# A nanobody on a DinB family protein

The starting design is a 123-residue nanobody that sits across a strand-and-loop segment and neighbouring helices of its target, a DinB family protein from *Brevibacillus agri*. Every structure and outcome here comes from computation, and none has been measured in an assay.

Target sequence: MLGHLCDSAINNLARFVRAQTEQPYALIPYQQDEWVKAQAYQARPAFEIVQLWSSLNRSVVAVMAAMPPAACEHACILADGTTVSLRWLMEDYVAHMGHHLGQLSGSLARARRLTSIPFGDALRAQK

Starting design: QVQLVESGGGLVQAGGSLRLSCTASGRPISNFLVAWFRQAPGKERDRVSAIYAREGSTWYHDSVKGRFTISRDNAKNTVYLQMNSLKPEDTAVYYCAATRPRPDLGPNAYDYWGQGTQVTVSS

A model of the two together, with the target as the first chain:
């Protein structure tokens, strides 16, 4: 579960960096099942995966916070050929992750760690 | 959990116009990427147009650019396809489809589908 969120963070961090200078940016899709298999999350301690998720998403926040406002409007071409803004792509990432985290039952420590990552503040700074 | 119902199909002469409607129930259309697909007999189903219903960003297949317009009315939970300057090659069953926006999905990976509405363009 959390491992696929790490893979999402890795791929989207790369997208948010590259789309600032590649205009328009053609998104490179990834295959979730092949990524989870290659990362071998089931053979790794759960605490290590939580730390990885946290560190990756702190980097995502740093990229969002430092992004020049004009870059948020750069065109991104999705896997299906449609064009959206980088702002849309970043908002989609946060919404998608929030959906999956809402599905994690009963972990108070995970909820506290996740609510401490300031995605909303970073996105608001770009307005 | 979402049902889609198409309407507005029919028989029209070449050069004419039709407006298709896709009304959603169960969840707000504004949560979805909504597309119109068409399938002529013996052909593969092709995506004609798409709209991100929240933001209004659109996409058009080259064969319909300038003739077809996709739009939404989120208050009526409805997406429209205005089809102008219709040609006999536009004859097909037209399907409404919806999916949660997912940047990594290809053009045909939609979760919810309507039953389809026939559009027939006569010479």
């Amino acid at each position: 579960m959390l491992g696929h969120l790490c893979d999402s963070a890795i791929n989207n961090l790369a997208r948010f960096v590259r789309a600032q200078t590649e205009q328009p940016y053609a998104l490179i899709p990834y295959q979730q099942d092949e990524w989870v298999k290659a990362q071998a999350y089931q053979a790794r301690p759960a605490f290590e995966i939580v730390q990885l998720w946290s560190s990756l998403n702190r980097s995502v926040v740093a990229v969002m916070a430092a992004m020049p406002p004009a870059a948020c409007e750069h065109a991104c071409i999705l896997a299906d050929g449609t064009t959206v803004s980088l702002r849309w792509l970043m908002e989609d990432y946060v919404a998608h992750m929030g959906h999956h985290l809402g599905q994690l039952s009963g972990s108070l420590a995970r909820a506290r760690r996740l609510t401490s990552i300031p995605f909303g503040d970073a996105l608001r700074a770009q307005k | 959990q979402v049902q889609l119902v198409e309407s507005g199909g029919g028989l029209v002469q070449a050069g004419g116009s039709l407006r298709l409607s896709c009304t959603a129930s169960g969840r707000p259309i504004s949560n979805f990427l909504v597309a119109w697909f068409r399938q002529a007999p013996g052909k593969e189903r092709d995506r004609v147009s798409a709209i991100y219903a929240r933001e209004g960003s659109t996409w058009y297949h080259d064969s319909v650019k300038g003739r077809f317009t996709i739009s939404r009315d989120n208050a009526k939970n409805t997406v429209y396809l205005q089809m102008n300057s219709l040609k006999p090659e536009d004859t097909a069953v037209y399907y409404c489809a919806a999916t949660r926006p997912r940047p990594d999905l290809g053009p045909n990976a939609y979760d919810y589908w309507g039953q389809g509405t026939q559009v027939t363009v006569s010479s």

Residues are numbered sequentially along each chain, without an antibody numbering scheme. The binder's framework residue Arg47 forms a salt bridge with target Asp80. From CDR2, Tyr52, Glu55 and Trp59 cover target Leu78, Gly81, Thr82 and Trp88. In CDR3, Arg100 rests on target His96, Pro101 and Pro103 lie against Trp88, and Asp104 pairs with Arg15.

## CDR3 and its neighbours

Our first candidate combines the binder mutations Arg100→Ser and Asp104→Lys, and predicted binding is far weaker. No reliable pose emerges. Originally, Asp104 both pairs with target Arg15 and hydrogen-bonds to the backbone of Tyr30. A lysine would put positive charge beside that arginine, a plausible cost, but serine also replaces the side chain resting on His96, so we cannot separate the effects.

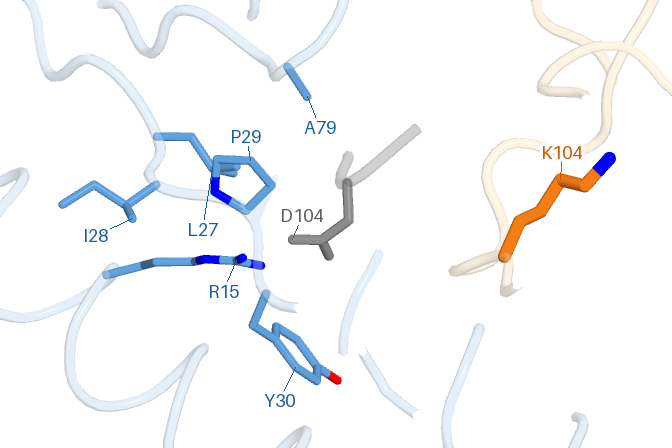
Asp104→Lys, laid onto the earlier design's pose near target Arg15, Pro29 and Tyr30, with the old side chain gray, the new one orange and target residues blue. Throughout, dashed lines are the polar contacts of just the one model drawn; a bond that most other predictions lack is treated as absent in the text.

Gly106→Glu, further along CDR3, is predicted to improve binding. The glycine only grazes target Asp80, and the glutamate only grazes Gln31. Elsewhere, binder Glu55 gains a hydrogen bond to Trp88 and Pro103 trades Asp92 for Leu27, while Tyr52 loses its hydrogen bond to Thr82. These shifts offer no clear explanation. This candidate becomes the working design, our basis for comparison.

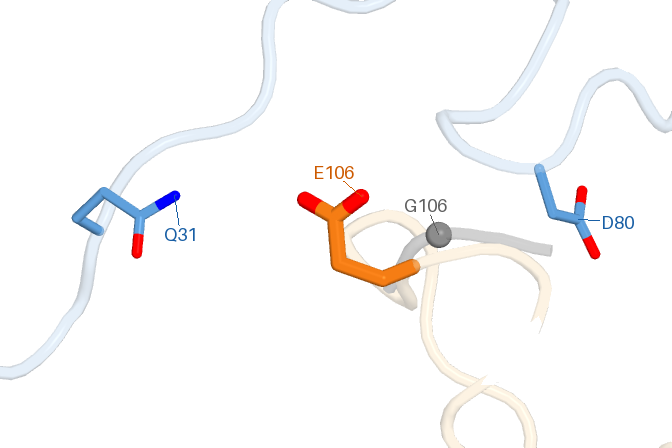
Gly106→Glu, with target Gln31 and Asp80.

Next come Arg54→Lys in CDR2 and Leu105→Ile in CDR3, which together are predicted to destabilize the complex severely. Arg54 has no lasting contact with the target, Leu105 just brushes Ala79 and Asp80, and the candidate cannot be placed with confidence. Those sparse contacts leave the result unexplained, though even conservative swaps can alter a loop's shape.

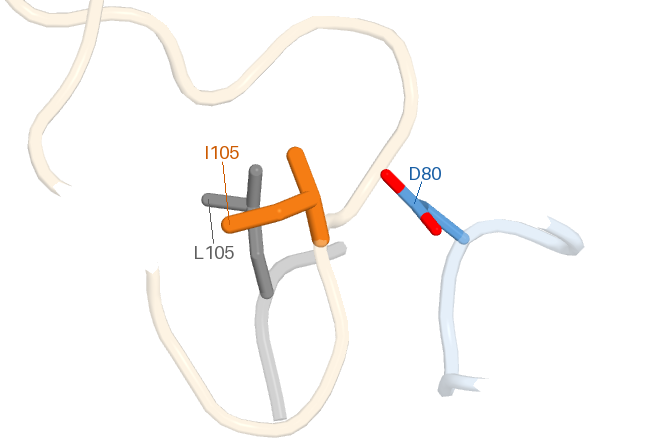
Leu105→Ile, laid onto the earlier design's pose beside target Asp80.

## The face opposite target Thr82

With Tyr52→Ile in CDR2, predicted binding is stronger. In the working design, the tyrosine lies against target Leu78, Thr82 and Trp88 and hydrogen-bonds to Asp80. Isoleucine keeps only the packing on Thr82, while binder Ser57 gains a hydrogen bond to the Thr83 backbone. Perhaps the smaller side chain lets CDR2 settle against the strand. We keep Ile52.

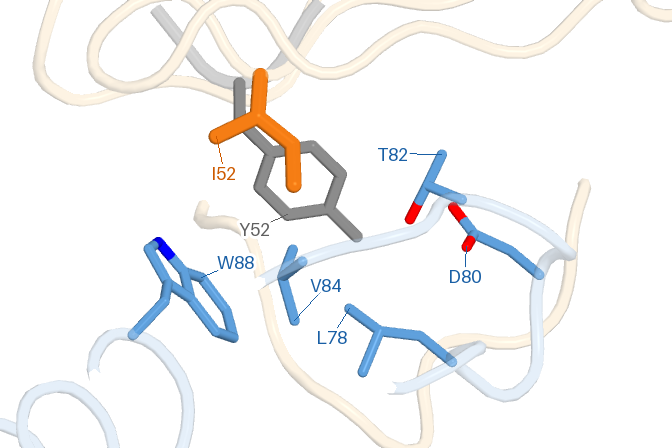
Tyr52→Ile, among target Leu78, Asp80, Thr82, Val84 and Trp88.

The pair Leu33→Lys in CDR1 and Ala109→Asp in CDR3 is predicted to stabilize the complex. Where leucine hardly reaches target Asp80, lysine forms a salt bridge with it, and also packs against and hydrogen-bonds to Thr82. Its long chain and positive tip suit this acidic, polar patch. Position 109 has no steady target contact before or after. Lys33 is the more visible explanation, but neither mutation is tested alone, and both enter the working design.

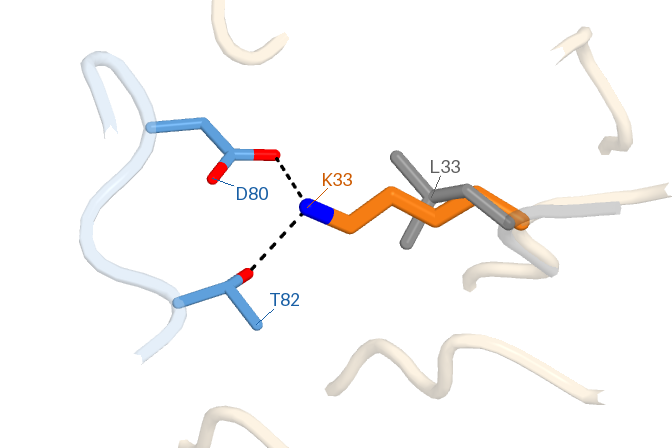
Leu33→Lys, with target Asp80 and Thr82.

## CDR3 between the target's helices and loops

Pro103→Ile is predicted to impair binding greatly. The binder's proline nestles against target Trp88 and Leu89, and its backbone hydrogen-bonds to that of Ala79. With isoleucine there is no dependable pose. Hydrophobicity alone seems insufficient here, since proline also offers a compact ring and a constrained backbone.

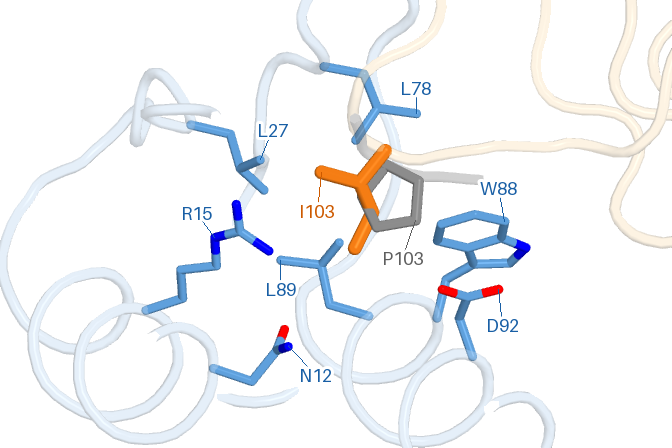
Pro103→Ile, with target residues including Leu78, Trp88, Leu89 and Asp92.

Combining Arg100→Glu with Leu105→Ile makes predicted binding much weaker. Position 100 loses its faint touch on target His96, and position 105 now skims only Ala79. Further away, binder Lys33 lets go of Thr82, and Arg47 loses its salt bridge to Asp80. Leu105→Ile has now appeared in two sharply weaker predictions, which makes it suspect, although each includes another mutation.

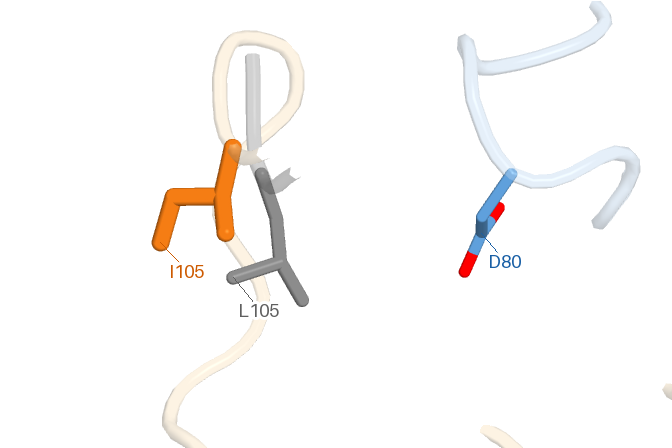
Leu105→Ile, beside target Asp80.

For Pro103→Asn, the predicted complex is far less stable. We have no trustworthy pose in which to look for the proline's contacts with target Ala79, Trp88 and Leu89. Asparagine is small, but it is polar and more flexible, so it probably reproduces neither the ring's packing nor its hold on the loop.

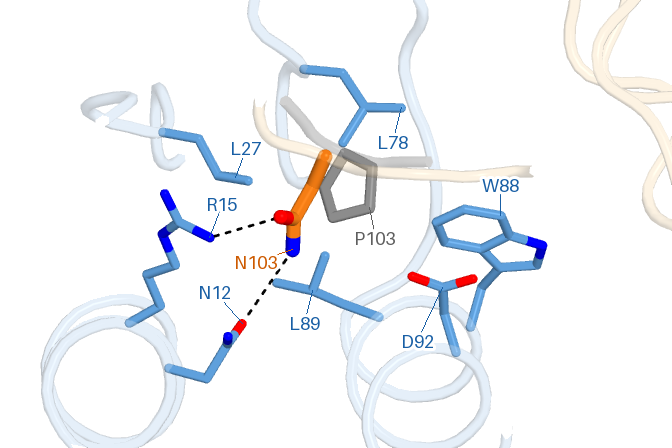
Pro103→Asn, with target residues including Leu27, Trp88, Leu89 and Asp92.

Another candidate carries Ile52→Phe and Pro103→His, and predicted binding falls steeply. Both original side chains lie against target Trp88 at this stage, and their bulkier replacements yield no convincing pose. Crowding is possible. Losing the proline could be enough, judging by the single mutations at that position, so we learn little about Phe52.

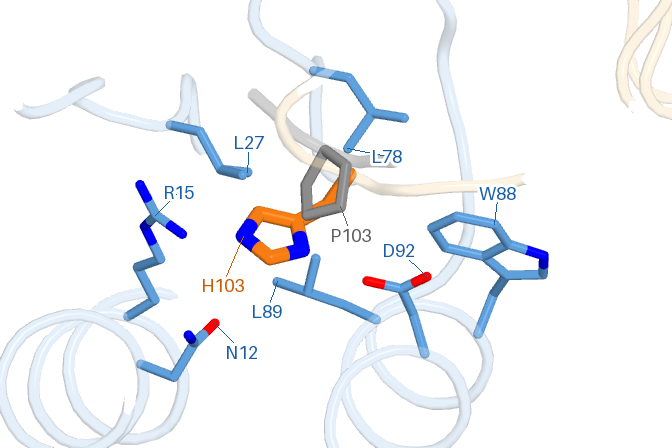
Pro103→His, with target residues including Arg15, Trp88, Leu89 and Asp92.

Leu105→His, made alone, is predicted to impair binding severely. Histidine brushes target Ala79 and Asp80 much as leucine does. However, binder Lys33 again loses its packing and hydrogen bond with Thr82, and the added contacts of Glu55 on Val84 and Pro101 on Trp88 apparently do not compensate. Leu105 may support the binder's shape around this patch despite scarcely touching the target.

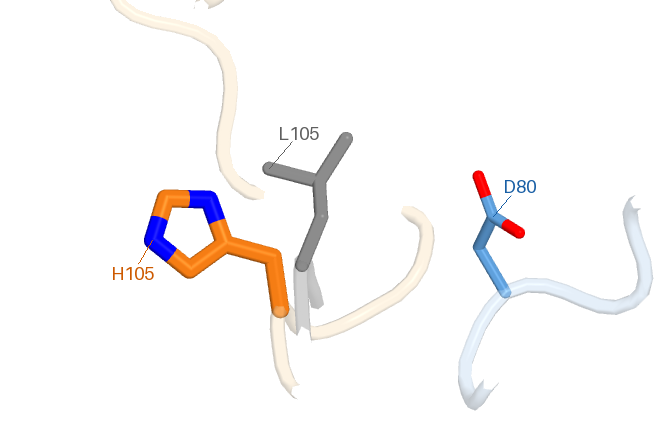
Leu105→His, beside target Asp80.

## CDR2 along the target strand

Trp59→Leu is predicted to destabilize the complex by a wide margin. The binder's tryptophan spans target Gly81 and Thr82, whereas leucine reaches only Gly81. Lys33 also leaves Thr82, and Arg47 loses its hydrogen bond to the Asp80 backbone, though Glu55 and Pro101 gain contacts. Glycine leaves the target backbone exposed, and a broad, flat ring probably covers it better than a short, branched chain.

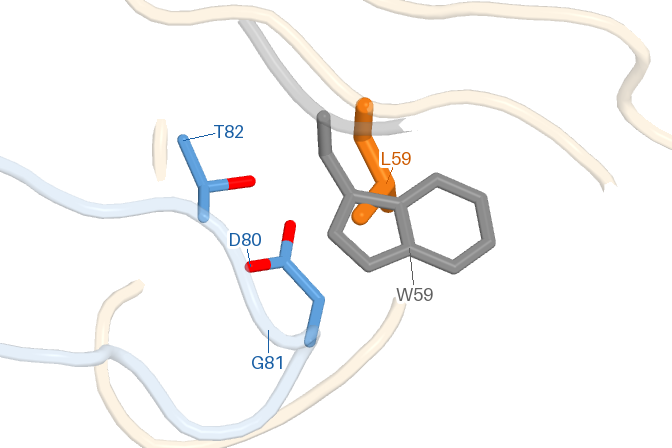
Trp59→Leu, with target Asp80, Gly81 and Thr82.

Predicted binding is stronger with Ser57→Phe. The binder gives up the serine's hydrogen bond to the target Thr83 backbone and gains a ring that packs against Val84 and Trp88. Covering that nonpolar surface seems worth more than the lost bond, even with binder Glu55 now close to the like-charged target Glu91. Phe57 joins the working design.

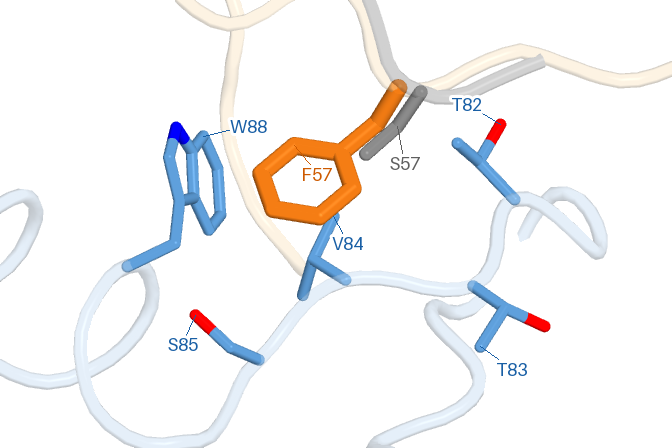
Ser57→Phe, with target Thr83, Val84, Ser85 and Trp88.

## Around target Arg15, Trp88 and His96

With Pro103→Glu, predicted binding is much weaker. The glutamate keeps the backbone bond to target Ala79 and the contact with Leu89, reaches Leu27, and forms a salt bridge with Arg15. But the packing on Trp88 is gone, the new charge lies near acidic Asp92, and binder Asp104 loses both Arg15 and Pro29. The new salt bridge therefore merely replaces an existing one, while the proline's fit is lost.

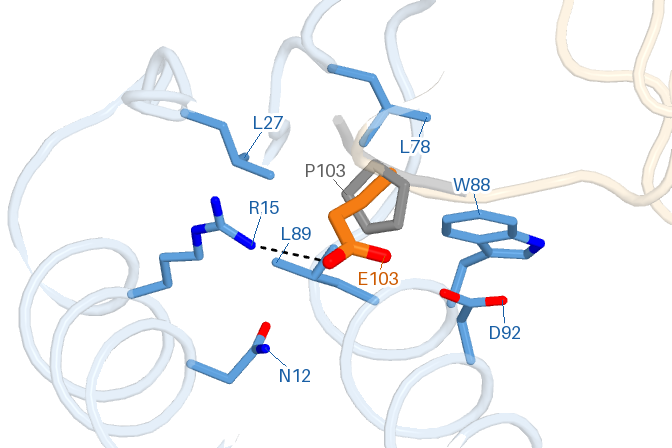
Pro103→Glu, with target residues including Arg15, Leu27, Trp88, Leu89 and Asp92.

Ile52→Tyr restores the starting residue and is predicted to impair binding. Isoleucine contacts only target Trp88, while tyrosine adds Leu78, Thr82 and a hydrogen bond to Asp80. At the same time, binder Lys33 loses Thr82 and Arg47 loses its salt bridge. Tyrosine appears to compete with its neighbours for this patch, so more contacts from one residue need not make a better interface.

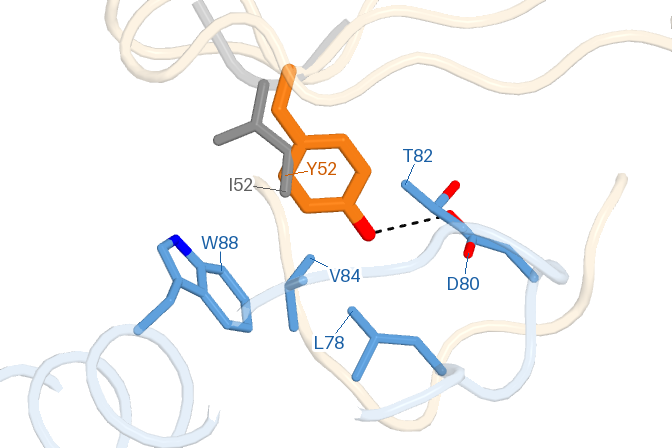
Ile52→Tyr, among target Leu78, Asp80, Thr82, Val84 and Trp88.

Trp59→Lys also gives weaker predicted binding, though the drop is smaller than with leucine. Lysine still lies against both target Gly81 and Thr82, so the contacts alone do not account for the loss. Its long chain may span the same residues without matching the area and rigidity of the tryptophan ring.

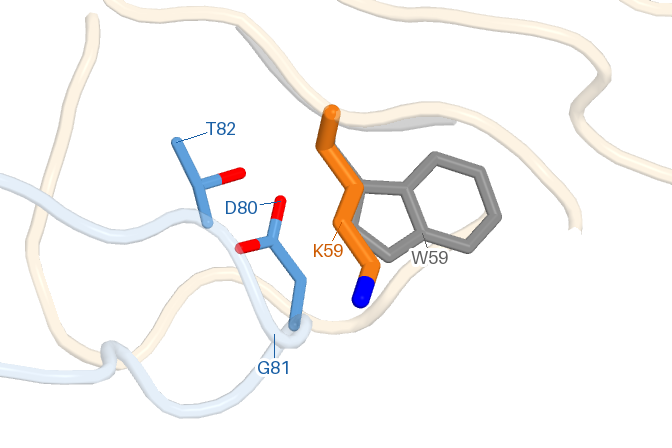
Trp59→Lys, with target Asp80, Gly81 and Thr82.

Arg100→Gln leaves predicted binding essentially unchanged. The binder's arginine only skims target His96 by now, and glutamine makes no steady contact, which suggests that this touch contributes little. The working design retains Arg100.

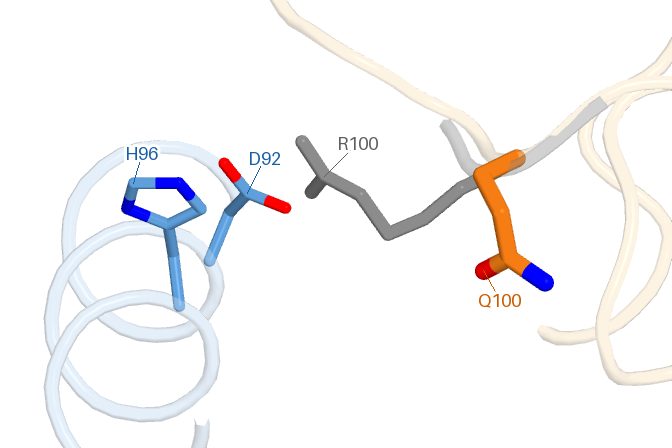
Arg100→Gln, with target Asp92 and His96.

## The whole interface

The best design overall carries Leu33→Lys, Tyr52→Ile, Ser57→Phe, Gly106→Glu and Ala109→Asp. Its predicted binding is far stronger than that of the starting design, and its interface is modelled with confidence.

Final design: QVQLVESGGGLVQAGGSLRLSCTASGRPISNFKVAWFRQAPGKERDRVSAIIAREGFTWYHDSVKGRFTISRDNAKNTVYLQMNSLKPEDTAVYYCAATRPRPDLEPNDYDYWGQGTQVTVSS

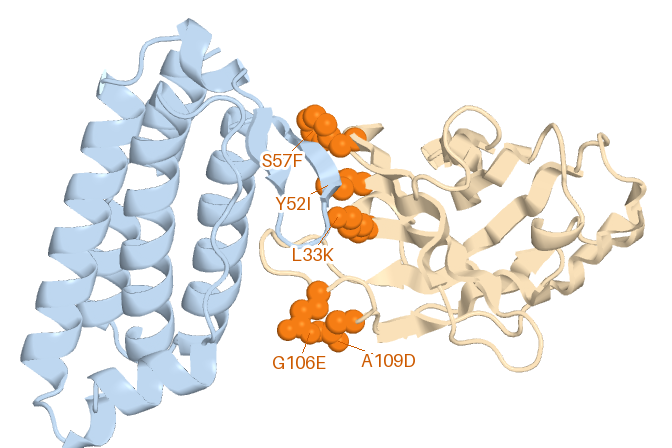
The final complex, with the target pale blue, the binder pale orange and side chains that differ from the start shown as orange spheres.

So what does this target want? Around target Asp80 and Thr82, the predictions favor positive side chains, binder Lys33 and Arg47, with the compact Ile52 leaving them room. Along the strand they favor aromatic rings, with Trp59 over target Gly81 and Thr82, and Phe57 against Val84 and Trp88. In CDR3 they favor Pro103 against target Trp88 and Leu89, an acidic Asp104 facing Arg15, and Leu105 despite its slight contact. Glu106 is favored for unclear reasons, while position 100 tolerates glutamine.

The predictions argue against replacing Pro103, putting tyrosine at 52 or histidine at 105, or trading Trp59 for leucine or lysine. Lysine at 104 and isoleucine at 105 also look risky, though each appears only alongside another mutation. Above all, they favor preserving the network around target Asp80 and Thr82, which frays in several of the candidates predicted to bind more weakly.